# Reshaping a minibinder against a Vibrio antirestriction protein

Target, a Vibrio antirestriction protein: MITASIVPVQERFSFYPSITPNYQYLEQAVYHFSDRFITDYSGGYWEFVTLDNGGKFAYPEMGESVAVNNAYNCASASLSKEAAGICIWLIMLSNCAISAYHHGNSAELESLSEHHVLLMDYAREHAEWESIALVID

Starting minibinder: FWRARKAIFALLKLKLLSKENAPIIEEIIKEVEKIGEEGDPSMEPPLDKFLRIVEAAVEEEREKKKQ

The predicted pose of the binder on its target:
């Protein structure tokens, strides 16, 4: 079983940089996909989470019933804020990995791909997996 | 477009896991990119089937690496 832990305030500064030097792009992609996929998303605080398998994700501080819609595959689900965050991060990681590939950044491609694998392993164990899988498919 | 992008990422993962097949996988990525750019709706079902095959291959390679 993969265990999730909230990143303490003192360690938040290293959360994104630990993934890639190009971390500002990752953060912008998170906001972009949140705006497109999460109903009534208006920004706000994000909790940072580390997984004991080495994975990472974040979720927005919103209500526990978050409406998520993927217009690309026509999926809709009502998810916890944690599950919504998992969806956004899986979509962000894959999208940014493809971008890294096109820019010839093999180190970033490998890092983003590995982080996607690690988060997917956690997502498959999640109680809301069936809804997560539907949204990201 | 969406299916093509998912297939490209699955292929990228497979390329990282199967170095011996990396050149062939790279050529397949280029073909999938071309199909995605063309946007022909009739290609969506075959792309979806292909995506499932690649995803299964990625999981198989991951299981081998764990051993």
């Amino acid at each position: 079983m993969i265990t999730a832990s909230i990143v303490p305030v003192q360690e938040r500064f290293s959360f994104y940089p630990s993934i890639t030097p190009n971390y500002q792009y990752l953060e912008q992609a998170v906001y972009h996909f949140s705006d497109r996929f999460i109903t009534d998303y208006s920004g706000g605080y994000w909790e940072f989470v580390t997984l004991d398998n080495g994975g990472k994700f974040a979720y927005p501080e919103m209500g526990e019933s978050v409406a998520v819609n993927n217009a690309y595959n026509c999926a809709s689900a009502s998810l916890s804020k944690e599950a919504a965050g998992i969806c956004i991060w899986l979509i962000m990681l894959s999208n940014c990995a493809i971008s890294a590939y096109h820019h010839g950044n093999s180190a970033e491609l490998e890092s983003l791909s590995e982080h996607h694998v690690l988060l997917m392993d956690y997502a498959r164990e999640h109680a809301e997996w069936e809804s997560i899988a539907l949204v990201i498919d | 477009f969406w299916r093509a992008r998912k297939a490209i990422f699955a292929l990228l993962k497979l390329k990282l896991l199967s170095k011996e097949n990396a050149p062939i996988i790279e050529e397949i990525i280029k073909e999938v990119e071309k199909i995605g750019e063309e946007g022909d709706p009739s290609m969506e079902p075959p792309l979806d089937k292909f995506l499932r095959i690649v995803e299964a291959a990625v999981e198989e390679e991951r299981e081998k690496k764990k051993q």

Every structure and outcome here is a computer prediction, and nothing has been tested at the bench.

## R5E, E26F and R52L

On the binder, R5 hydrogen-bonds to target N95, E26 hydrogen-bonds to target Y101, and R52 forms a salt bridge with target D137. What happens when they become glutamate, phenylalanine and leucine?

Result: The candidate is predicted to bind far worse, so the starting design remains the parent, the design that receives the next swaps. No reliable pose emerges, leaving the cause open.

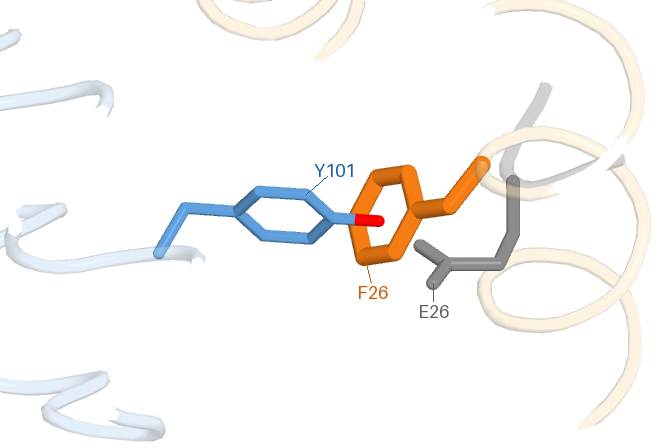
E26F near target Y101, overlaid on the parent's pose, with the old side chain gray, the new one orange and target residues blue. These views use one predicted model apiece and draw its polar contacts as dashes; the text follows the consensus of the predictions, so the two can differ.

## R5M, K15D and I29V

R5 also leans on the target's I98, while K15 grazes its Y101 and I29 rests against that ring. How do these swaps fare?

Result: The modelled interaction gets far weaker. M5 keeps I98 but loses the hydrogen bond, D15 leaves the target, and E26 loses Y101, although V29 still reaches it. Thinner coverage of the tyrosine may be responsible.

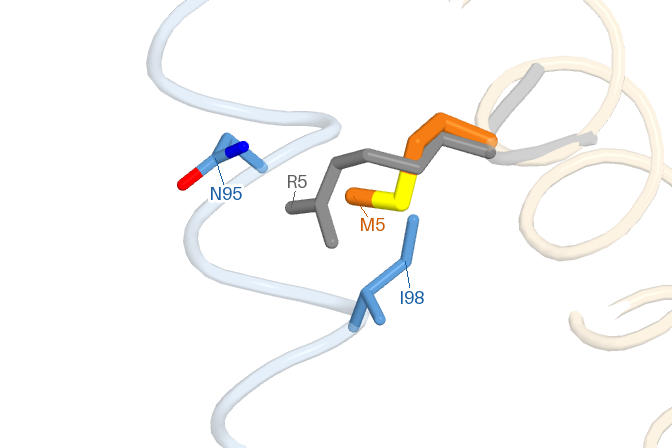
R5M beside target N95 and I98.

## L12F and L16Y

L12 nestles among target I98, Y101 and L109, and L16 lies against target E110. What do aromatic rings do here?

Result: This candidate ranks worse. F12 adds target A97 and Y16 only brushes target E114, while the binder's I8 and F9 lose I98. The extra bulk may push neighbors away.

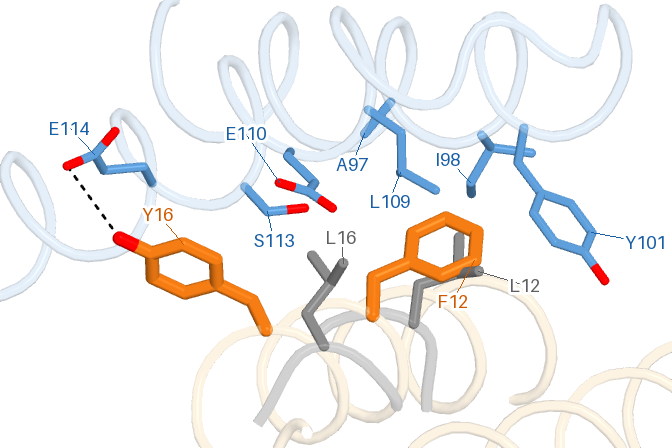
L12F and L16Y with target A97, I98, Y101, L109, E110 and E114.

## K13L

K13 only skims target S113, H116 and V117. How does leucine compare?

Result: The candidate is predicted to bind better and becomes the parent. L13 settles against S113 and V117, and binder W2 gains target F37. A compact, nonpolar side chain probably suits the valine's greasy surface better than a flexible, charged one.

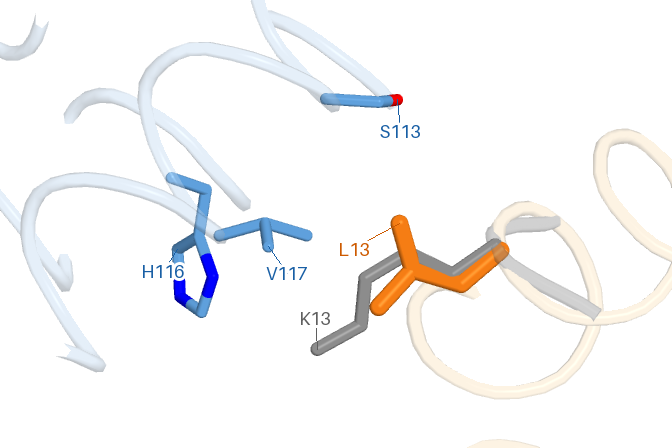
K13L beside target S113, H116 and V117.

## W2F and E59S

W2 contacts target F37, Y72 and I91 and hydrogen-bonds to the backbone of D137. E59 pairs with target R124. What do smaller side chains change?

Result: The ranking barely moves, and the parent stays. F2 touches Y72 and D137 without the hydrogen bond, and S59 loses the salt bridge. Neither bond seems essential.

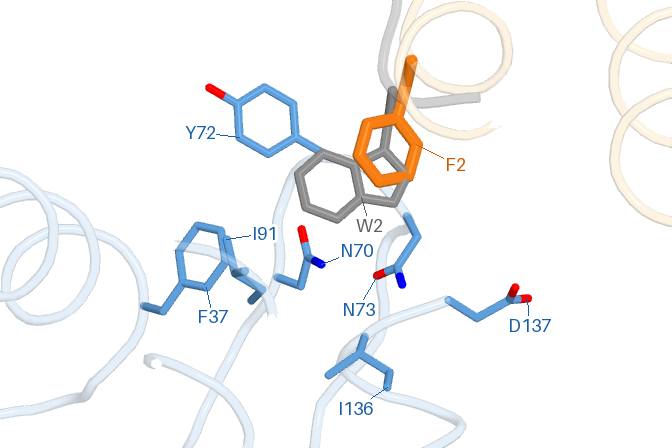
W2F among target F37, Y72, I91 and D137.

## I8L and R52Q

I8 sits against target I98, and R52 pairs with target D137. What do leucine and glutamine bring?

Result: The modelled interaction gets weaker. L8 keeps I98, but Q52 has no lasting contact and binder W2 loses target F37. The missing charge pair is a plausible cause, though leucine's different branching could also matter.

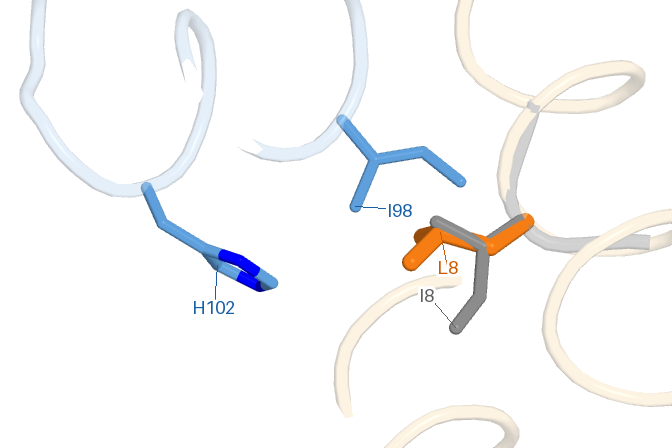
I8L near target I98 and H102.

## K15M and P45G

K15 lies at the fringe of target Y101, while P45, in the binder's third helix, has no lasting target contact. How does this pair fare?

Result: It ranks better, and both swaps carry forward. M15 rests on Y101, G45 stays off the target, and binder F1 loses a contact with target Y72. Methionine's nonpolar chain likely suits the ring, although an indirect effect of glycine is possible.

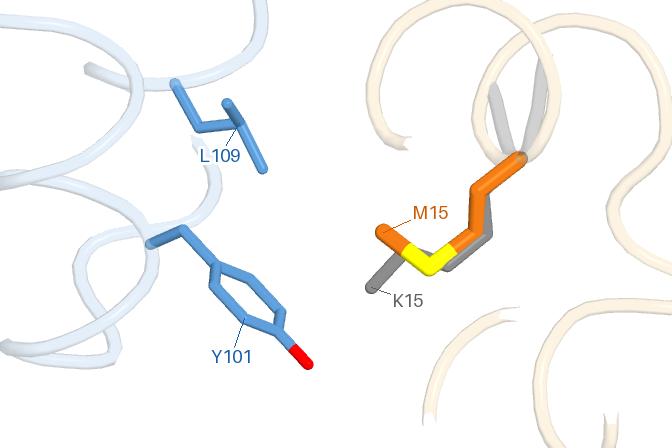
K15M beside target Y101 and L109.

## R5K and L12H

In this parent, R5 touches target I98, and L12 meets I98, Y101 and L109. What follows from lysine and histidine?

Result: Predicted binding is far worse. K5 hydrogen-bonds to target N95 and H12 keeps leucine's partners, but binder I29 loses Y101. A polar ring may be costly to bury in this hydrophobic patch.

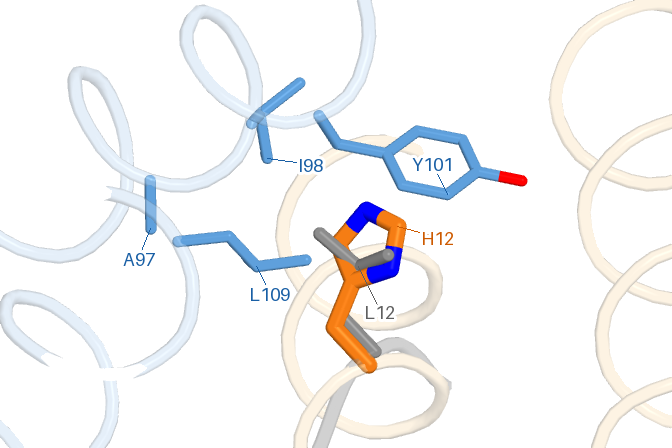
L12H among target A97, I98, Y101 and L109.

## F1S, R5D and I53A

Of these binder residues, only R5 holds a steady contact, with target I98. What happens when all three shrink?

Result: The modelled interaction gets stronger, making this the new parent. D5 only grazes I98, and S1 and A53 stay clear of the target. The contacts don't explain the gain, and no single swap can claim it.

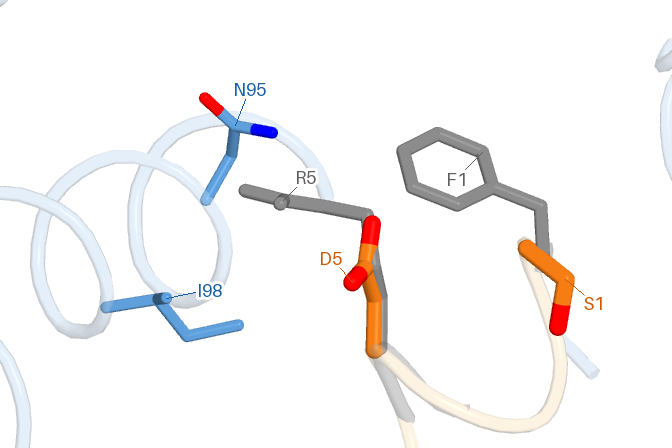
R5D and F1S, with target N95 and I98.

## L16M, E26W and R62K

L16 meets target E110, and E26 meets target Y101. R62 forms a salt bridge with target D121, close to the like-charged R124. How does this combination do?

Result: It ranks far worse and yields no trustworthy pose. The earlier candidate with an aromatic at 26 did the same, hinting at crowding, but both carry other swaps.

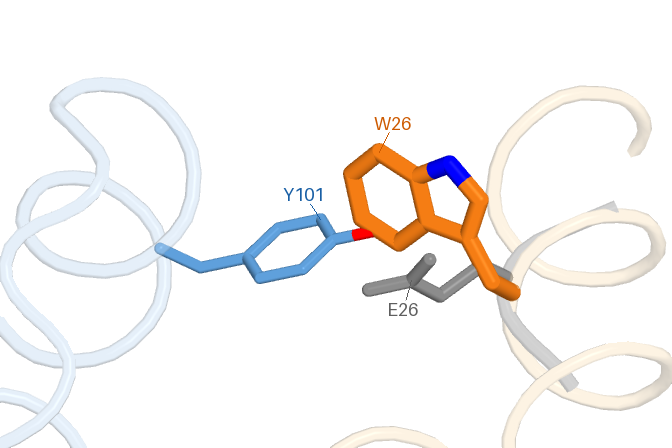
E26W near target Y101, overlaid on the parent's pose.

## L16R, K19P and E33D

L16 touches target E110, loop residue K19 forms a salt bridge with it, and E33 hydrogen-bonds to target H102. What does rearranging these charges do?

Result: Predicted binding is about the same, so the parent stays. R16 pairs with target E110 and E114, and D33 keeps the hydrogen bond. P19 makes no contact, and binder L13 and M15 lose theirs, so gains and losses may cancel.

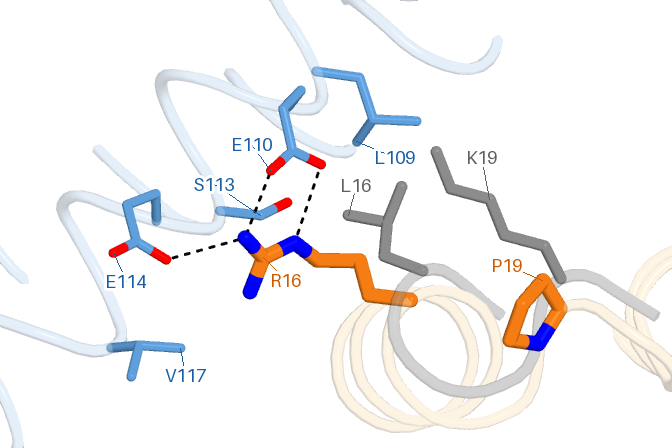
L16R and K19P near target E110, S113 and E114.

## I8Y and L12M

Both I8 and L12 lie against target I98, with L12 also reaching Y101 and L109. How do longer side chains fare?

Result: The candidate is predicted to bind worse, even though Y8 adds target Y101 and M12 adds A97. The contacts offer no clear explanation, but fit may matter more than reach here.

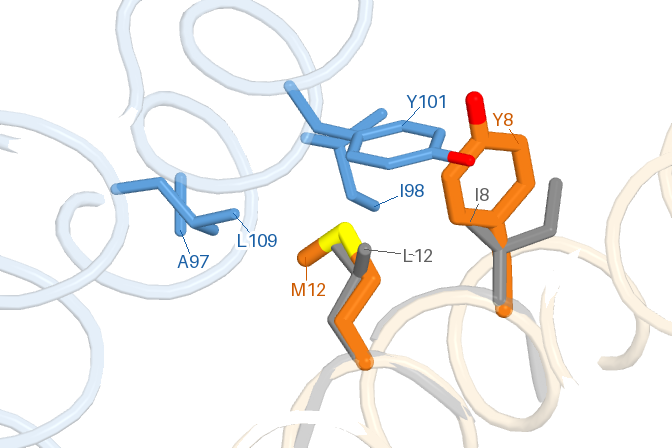
L12M and I8Y with target A97, I98, Y101 and L109.

## L12F, E33R and R62Q

L12 occupies the target's I98 patch, E33 bonds to its H102, and R62 pairs with its D121. What do these swaps do together?

Result: The modelled interaction gets much weaker, and the binder shifts. F12 loses I98, both polar links vanish, and binder W2 moves from target F37, N70 and Y72 to R124 and W129. Added bulk and lost anchors could both contribute.

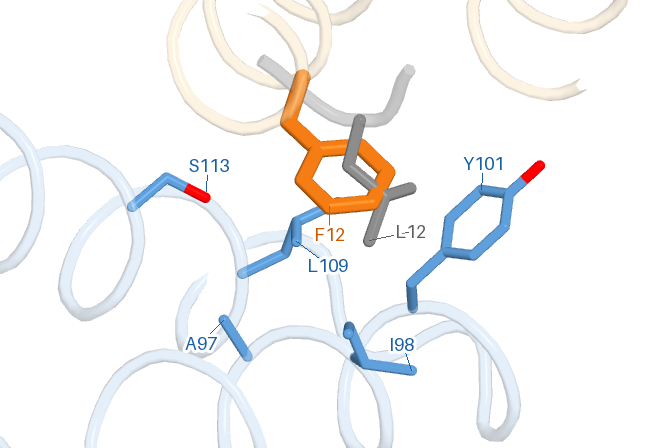
L12F near target I98, Y101 and L109.

## D5Q, E27Q and D48N

D5 brushes target I98, while E27 and D48 have no steady partners on the target. Does neutralizing these acids matter?

Result: The candidate ranks about level and is not kept. Q5 rests on I98, and the other two remain off the interface. These charges appear to matter little.

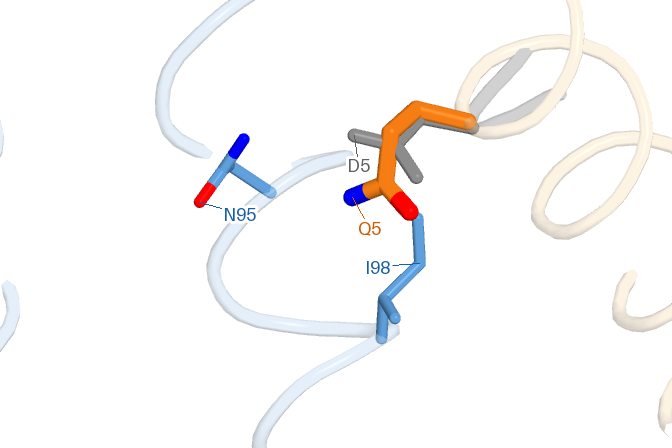
D5Q beside target N95 and I98.

## I8T, E33D and A57L

I8 contacts target I98, E33 bonds to target H102, and A57 makes no lasting contact. How does the binder respond?

Result: It ranks far worse and changes pose. T8 only skims target M120, D33 loses the hydrogen bond, and binder K6 no longer bonds to target I136. E33D was tolerated in an earlier combination, so suspicion falls on polar T8 or bulkier L57.

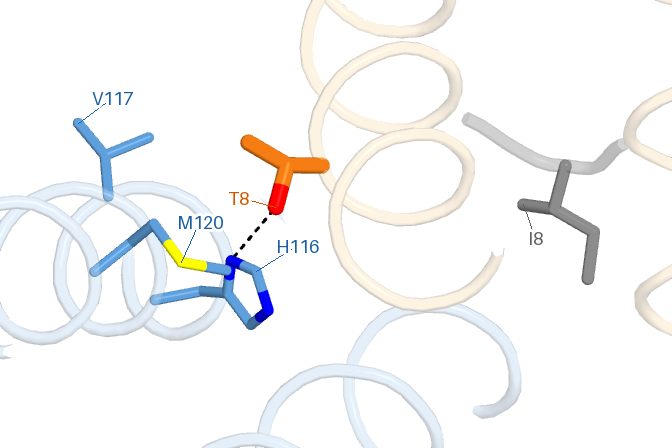
I8T with target H116, V117 and M120, the old binder overlaid on the new pose.

## I8V, K19R and I29F

I8, K19 and I29 contact target I98, E110 and Y101, respectively. What if each keeps its broad chemistry but changes shape?

Result: The candidate is predicted to bind far worse. All three keep their partners, though binder L13 loses target V117. That hardly explains so large a drop, but the isoleucines' shapes may matter.

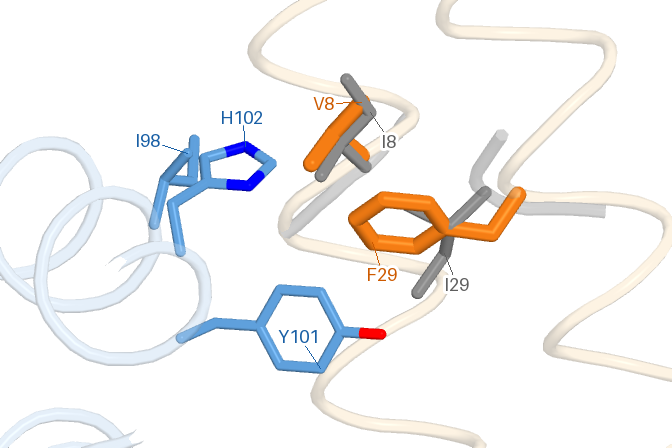
I29F and I8V near target I98, Y101 and H102.

## R3V, F9L and I29T

R3 forms a salt bridge with target D137, F9 spans target S94, A97, I98, S113 and H116, and I29 meets target Y101. What comes of trimming them?

Result: The modelled interaction gets far weaker. V3 loses D137, and L9 retains only S94 and H116. T29 still touches Y101, but binder M15 does not. Leucine probably underfills the ring's space, though the other swaps may share the blame.

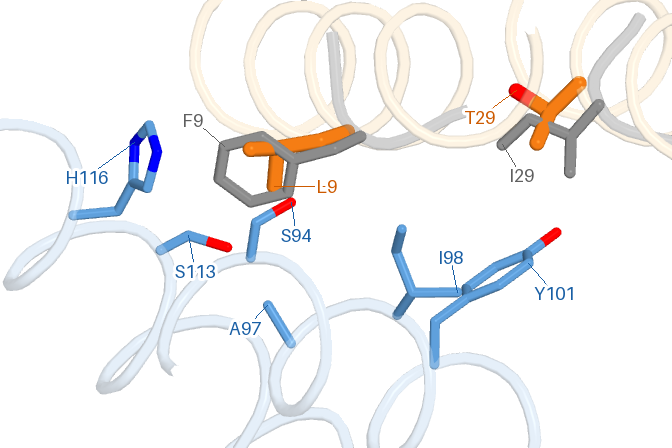
F9L and I29T with target S94, A97, I98, Y101, S113 and H116.

## L13F and E26D

L13 covers target S113 and V117, and E26 lies against target Y101. How does enlarging one and shortening the other turn out?

Result: This pair ranks worse. D26 hydrogen-bonds to Y101, while F13 keeps V117 but loses S113. The rigid ring may fit less snugly, or aspartate may cover too little of the tyrosine.

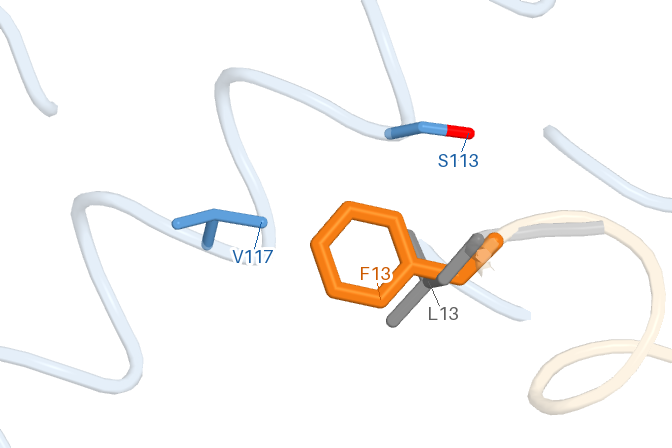
L13F beside target S113 and V117.

## L16N

L16 rests against target E110. What does a small, polar asparagine do there?

Result: Predicted binding is essentially unchanged, and the parent stays. N16 makes no steady contact, suggesting that leucine contributes little here.

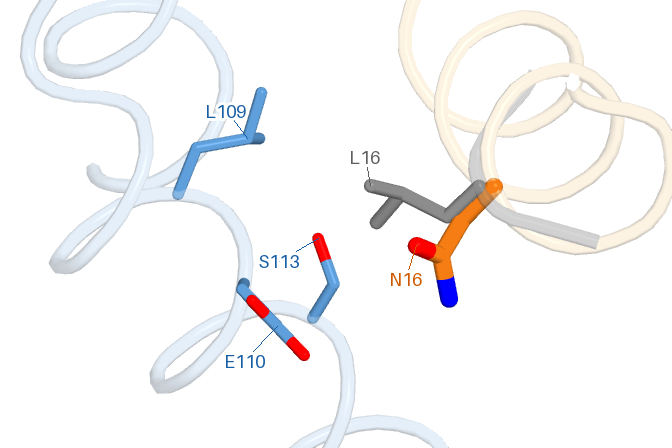
L16N near target L109, E110 and S113.

## What this target wants

The best design carries F1S, R5D, K13L, K15M, P45G and I53A. It ranks far better than the start, with a confidently predicted interface.

Final sequence: SWRADKAIFALLLLMLLSKENAPIIEEIIKEVEKIGEEGDPSMEGPLDKFLRAVEAAVEEEREKKKQ

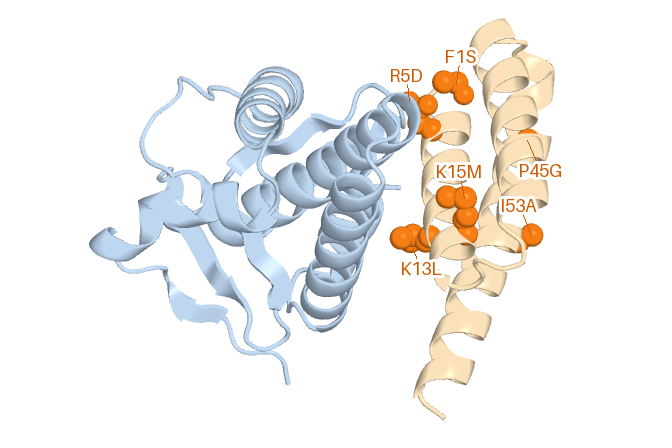
The final complex, with the target pale blue, the binder pale orange and side chains that differ from the start as orange spheres.

The predictions favor a closely fitted hydrophobic face on the binder's first helix. Keep I8, F9 and L12 around target I98, leucine at 13 against target S113 and V117, and M15 with the second helix's I29 against target Y101. Only K13L is shown to help on its own; most other lessons come from combined swaps.

Around that core, the predictions favor keeping binder R3 and R52 paired with target D137, R62 with target D121, and an acid at 33 for target H102. Binder K6 bonds to the backbone of target I136 but was never varied. Positions 5, 16 and 59 look more forgiving, and position 2 tolerates a smaller aromatic.

Every candidate that replaces binder I8, L12, E26 or I29 ranks worse. Avoid aromatic bulk at those positions, polar residues in the hydrophobic core, and the assumption that more contacts mean stronger predicted binding.